# Designing a minibinder against the flagellar repressor FlbT

The target was the flagellar biosynthesis repressor FlbT from Alphaproteobacteria.

Target sequence: MPLKLQIKKGQKIIINGAVLENITAHNVSLLVMNEAAILRDSDILTPEEAVTPASRVYYALQCLYLFPSQHDHHLPHLNDFLESYQRAAPSALPVTSDIRQMVDEGQLYQALKRGRDLILHEKKVLDHVHERLGEELRRTAPGGESEGGGGVGPDPSGAADEGRGGNG

Starting binder: SLEERRRRIERTLRRLRRRLREAREAGDAAEAAELQGFVEFLLLARKMFRPFSGNSDEEFERFRARQ

None of these binders was made or assayed, so all structures and binding effects are computed predictions.

## Step 1: T12Y

The binder's T12, on helix 1, only grazed target residues V129, H130 and L133. With tyrosine there, predicted binding was unchanged, and the starting design remained the parent. Y12 lay against V129 and L133 and hydrogen-bonded to H130, while binder R18 gained a salt bridge to target E136. The contacts did not explain why these additions earned nothing.

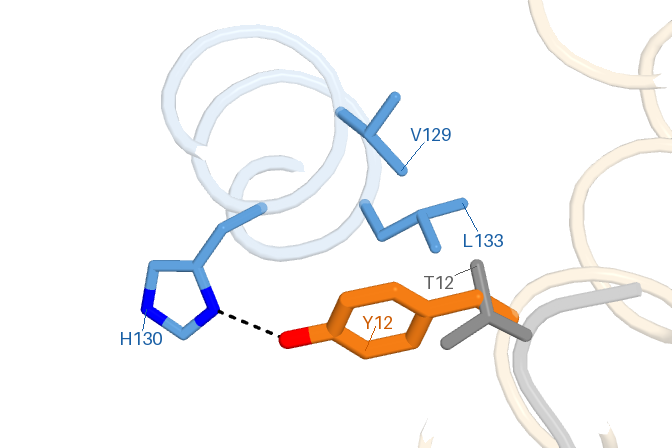
T12Y beside target V129, H130 and L133, with the old side chain gray, the new one orange and target residues blue. Each close-up shows one of several predicted models, with close polar atoms joined by dashes; a bond that most other predictions lack is treated as absent in the text.

## Step 2: F41L

On helix 2, F41 nestled among the target's P53, Y85, A88, A89, E122, V125 and L126. The edit to leucine was computed to be unfavorable and was dropped. L41 reached only Y85 and V125, suggesting that this largely nonpolar pocket needed the broader aromatic ring to fill it.

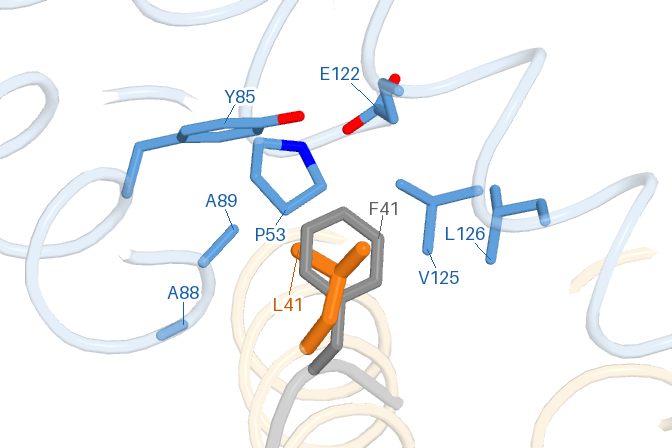
F41L among target residues including P53, Y85, V125 and L126.

## Step 3: R15Q

R15, on helix 1, rested against target L133. Glutamine was predicted to be neutral, so the parent stayed. Q15 kept the same contact, which probably depended on the side chain's carbon stem more than its charge.

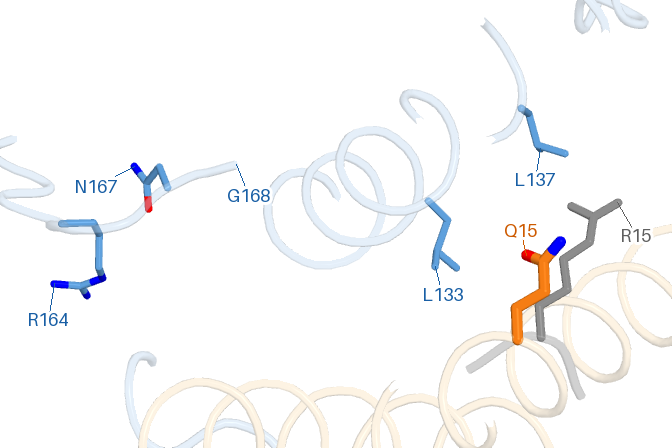
R15Q with target residues including L133 and L137.

## Step 4: L44S

L44, on helix 2, covered target P53, S84 and A88. Predicted affinity was far lower with serine, and the edit was rejected. The binder could no longer be placed reliably, so there were no new contacts to inspect. A small polar side chain presumably left this patch poorly covered.

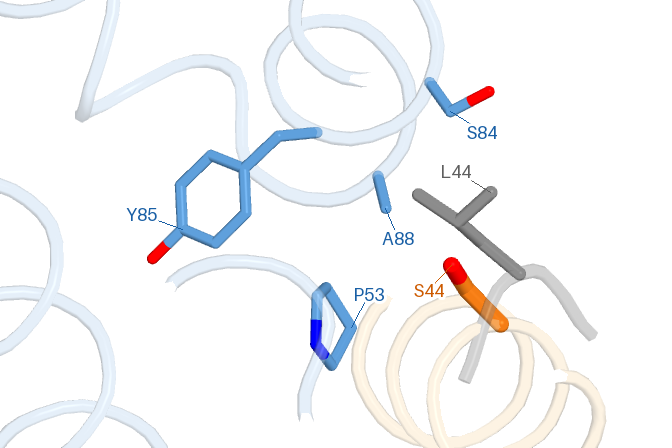
L44S with target P53, S84, Y85 and A88.

## Step 5: E40V and F41W

Two neighbors on helix 2 changed together: E40, which brushed target A88, and F41, in the pocket lined by target P53, Y85 and V125. The pair was predicted to be strongly deleterious and was discarded. No dependable binding arrangement emerged. Tryptophan may have been too large for the pocket, although its effect could not be separated from that of valine.

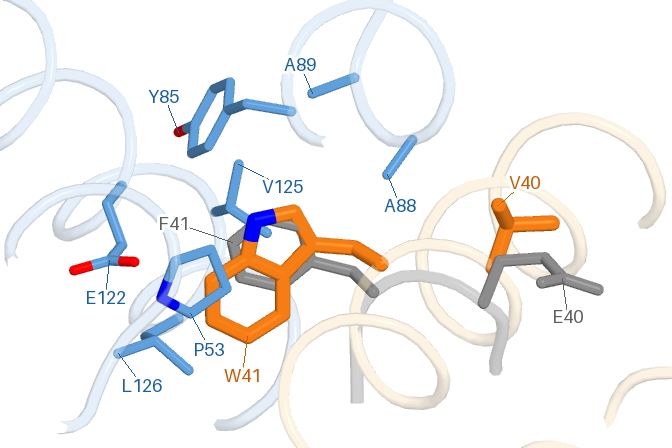
E40V and F41W with target residues including P53, Y85, A88 and V125.

## Step 6: F63L and Q67A

F63, on helix 3, lay against target G17, V19 and F67, while the binder's terminal Q67 had no lasting contact. Predicted binding improved, and this variant became the parent.

The binder shifted, with L63 now against target Y59 and A67 just reaching target K12. Binder E59 also met target F67, and binder R66 met target I44. The smaller leucine may have let helix 3 settle more comfortably, but neither edit was tried alone.

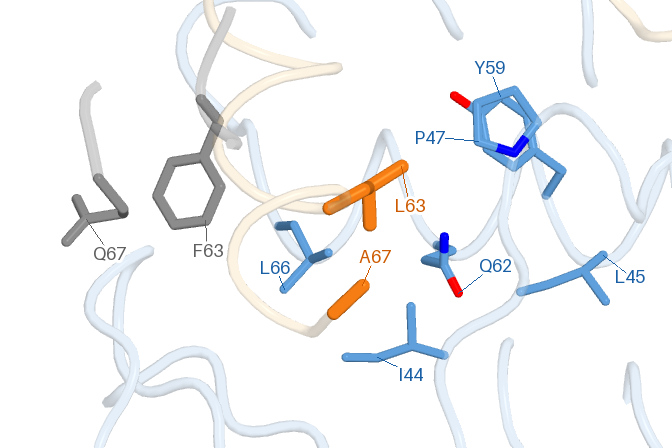
F63L and Q67A, with the old binder overlaid on the new pose, near target I44, Y59 and Q62.

## Step 7: R17N and F52M

R17, on helix 1, had no regular partner on the target, whereas the loop residue F52 touched target R56, Y59, H77 and F81. Together the edits left predicted binding about the same, and neither was kept.

M52 retained these contacts except for H77. As the binder moved, its M48 gained a backbone hydrogen bond to target R56, and its R66 left target I44. Flexible, nonpolar methionine apparently covered much of what the ring had.

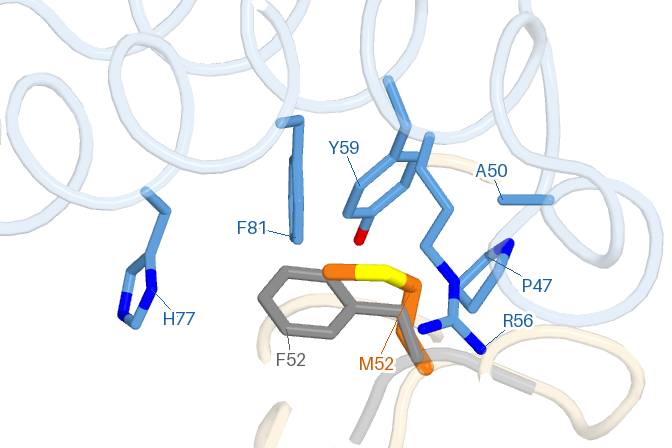
F52M with target residues including R56, Y59, H77 and F81.

## Step 8: L44E

Glutamate replaced L44, the helix 2 residue seated on target P53, S84 and A88. The variant was far inferior by the score and was set aside.

In a shifted pose, E44 held on to A88 alone. Binder F41 lost target P53, and helix 3 lost contacts with target H74 and I44. Partly burying a charge is costly, which probably unsettled the wider interface.

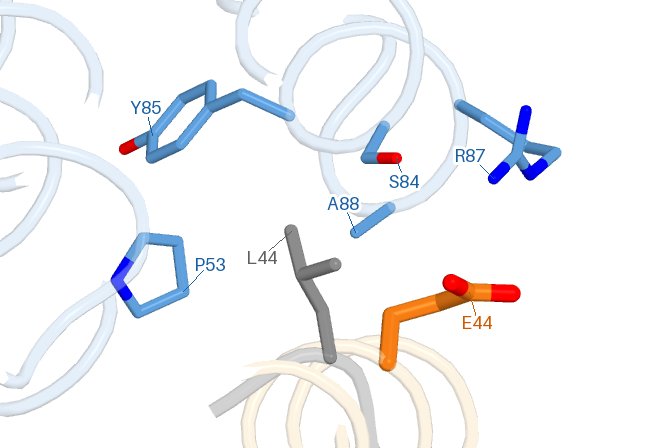
L44E with target P53, S84, Y85, R87 and A88.

## Step 9: A23M and L44M

Methionine replaced both A23, which had no persistent contact from helix 1, and L44, on target P53, S84 and A88. Predicted binding was sharply reduced, so the parent stood.

M23 stayed clear of the target. M44 kept leucine's partners and added target Y85, but the binder moved, separating its F41, E59 and L63 from target P53, H74 and Y59, respectively. The site may have needed leucine's branched shape as well as its nonpolar character, though A23M could have contributed.

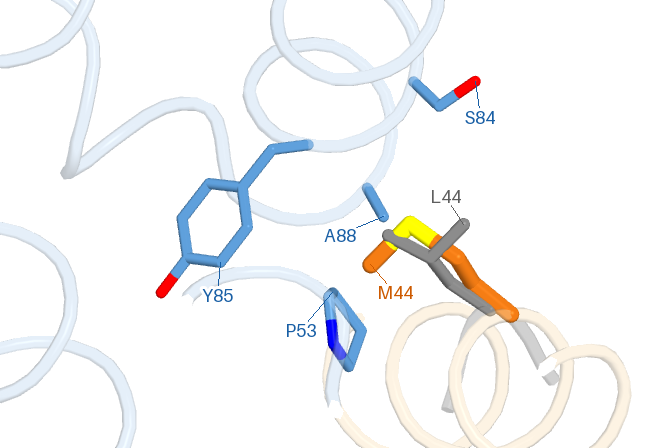
L44M with target P53, S84, Y85 and A88.

## Step 10: R66A

At the end of helix 3, R66 leaned on target I44. Alanine was computed to be favorable and was carried forward.

A66 touched both V19 and I44 of the target. The repositioned binder gained hydrogen bonds from its M48 backbone to target R56 and from its R62 to the backbone of target G17, and its F49 met target V51. A methyl group likely suited this nonpolar spot better than a long, charged side chain.

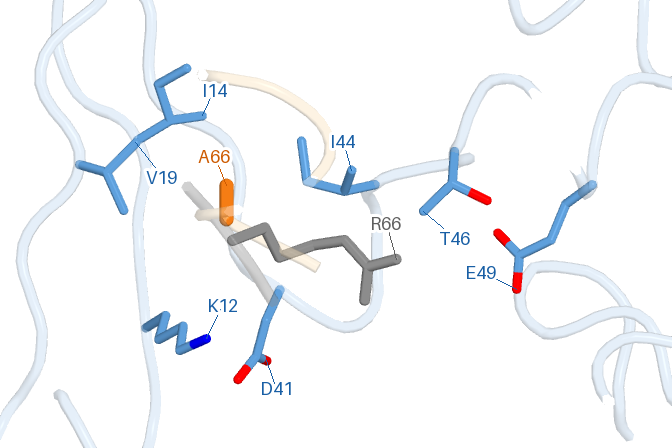
R66A with target residues including I14, V19, D41 and I44.

## Step 11: R15V

In this parent, R15 on helix 1 lay along target L133 and L137 and hydrogen-bonded to the L133 backbone. Valine made no appreciable difference to predicted affinity and was not adopted.

V15 lost the hydrogen bond but touched both leucines and target E136, while nearby helix 1 contacts rearranged. As with glutamine, modest nonpolar contact seemed sufficient.

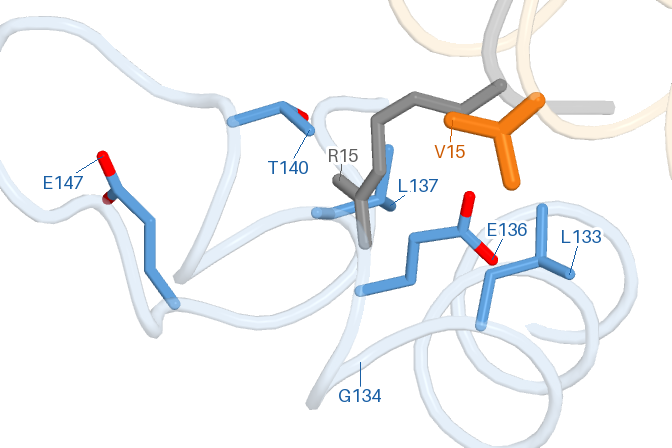
R15V with target residues including L133, E136 and L137.

## Step 12: L35F

L35, on helix 2, made no consistent contact with the target. Predicted affinity was higher with phenylalanine, giving a new parent.

F35 reached target R132, plausibly because a flat ring can lie along an arginine side chain. Among other changes, binder E34 gained a hydrogen bond to target H128, and binder R5 took over from F49 against target V51.

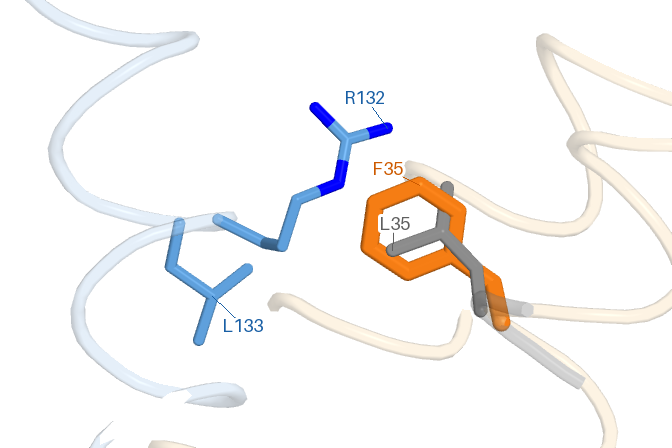
L35F beside target R132 and L133.

## Step 13: F49N and F60Q

The loop residue F49 skimmed target V51 and R56, and F60 on helix 3 sat against target P47. Exchanging both rings for amides was predicted to be beneficial, and both edits joined the parent.

N49 still brushed V51, and Q60 still rested on P47. In the binder's loop, G54 gained a backbone hydrogen bond to target H77 and N55 met target H74, although a few contacts elsewhere were lost. The rings were apparently dispensable and the loop may have fitted better, but the gain could be credited only to the pair.

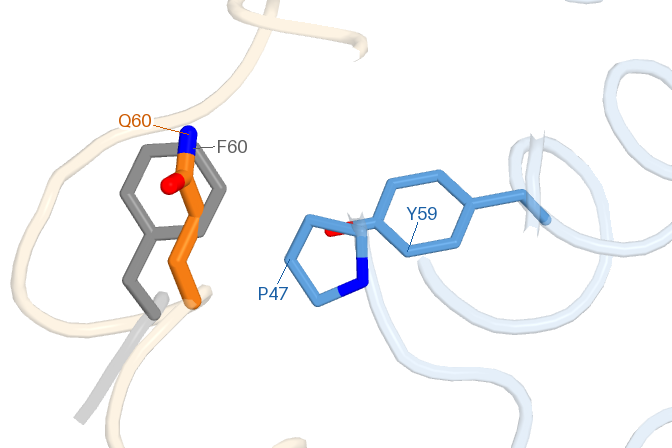
F60Q beside target P47 and Y59.

## Step 14: E34F

E34, on helix 2, hydrogen-bonded to target H128 and formed a salt bridge with target R132. The edit was computed to be neutral, and glutamate stayed. F34 lay against both residues, so ring packing may have offset the lost polar bonds.

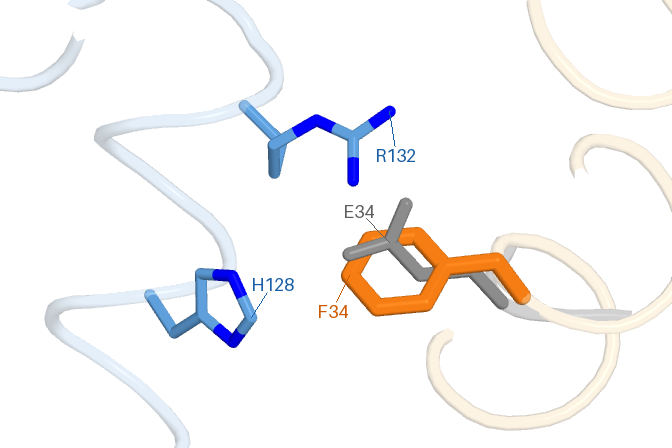
E34F beside target H128 and R132.

## Step 15: F52P and S56D

Both edits fell in the loop, where F52 contacted target R56, Y59, H77 and F81, and S56 had no stable partner. Predicted binding was essentially unchanged, and the parent was retained.

P52 kept R56 and Y59 but traded the others for target P47 and A50, while D56 remained unengaged. The contacts of binder G54 and N55 with target H77 and H74 disappeared, perhaps balanced by proline's new packing.

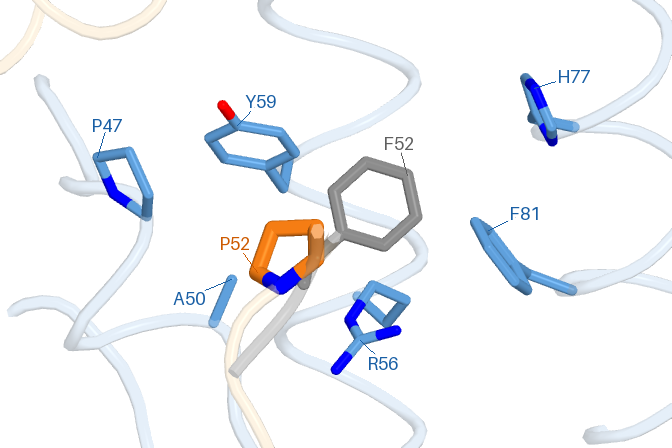
F52P with target P47, A50, R56, Y59, H77 and F81.

## Step 16: R5E and A65R

R5, on helix 1, lightly touched target V51 and G168. A65, on helix 3, rested on target V19 and made a backbone hydrogen bond to target K12. The variant was level with the parent by the score and was not kept.

E5 had no sustained contact, and R65 preserved both of alanine's interactions. A bond made through the backbone probably depended little on the side chain.

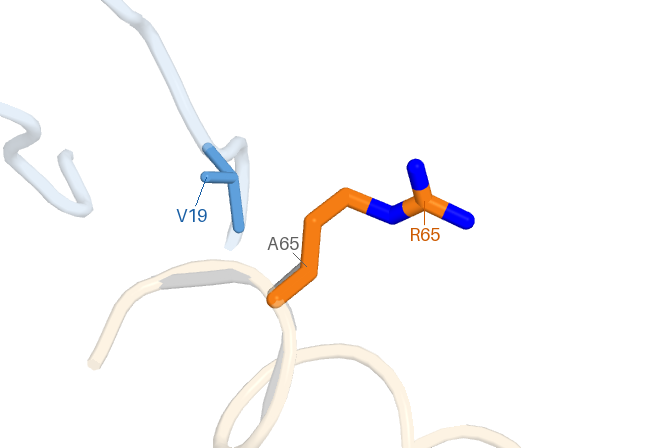
A65R beside target V19.

## The best design

The parent from step 13 was the best overall, with predicted binding far better than that of the start. It carried L35F, F49N, F60Q, F63L, R66A and Q67A.

Final binder: SLEERRRRIERTLRRLRRRLREAREAGDAAEAAEFQGFVEFLLLARKMNRPFSGNSDEEQERLRAAA

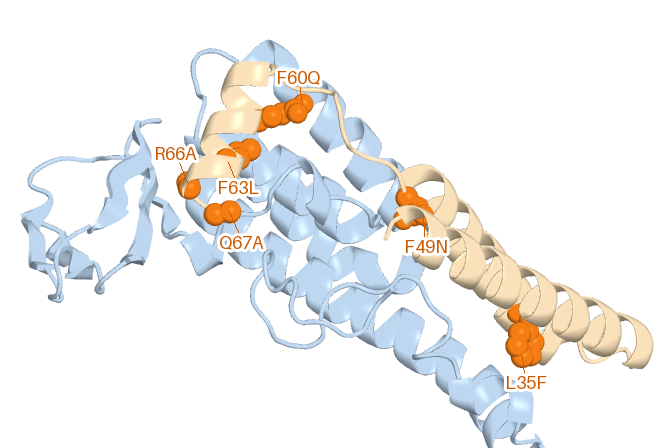
The final complex, with the target pale blue, the binder pale orange and side chains that differ from the start as orange spheres.

## What FlbT wants from a binder

The predictions favored a closely fitted nonpolar core on binder helix 2: phenylalanine at 41 in the pocket around target P53, Y85 and V125, and leucine at 44 over target P53, S84 and A88. They also favored an aromatic ring at 35 against target R132. Helix 3 fared better with smaller side chains, namely alanine at 66 near target V19 and I44, and leucine at 63 paired with alanine at 67. Amides at 49 and 60 were jointly preferred to phenylalanines.

Binder positions 12, 15, 34, 52 and 65 tolerated the replacements tried, but added contacts there brought no predicted gain. The changes to avoid lay in the core: a smaller side chain at 41, or a small polar or acidic one at 44. Tryptophan at 41 and methionine at 44 also looked unfavorable, though each was seen only alongside another edit.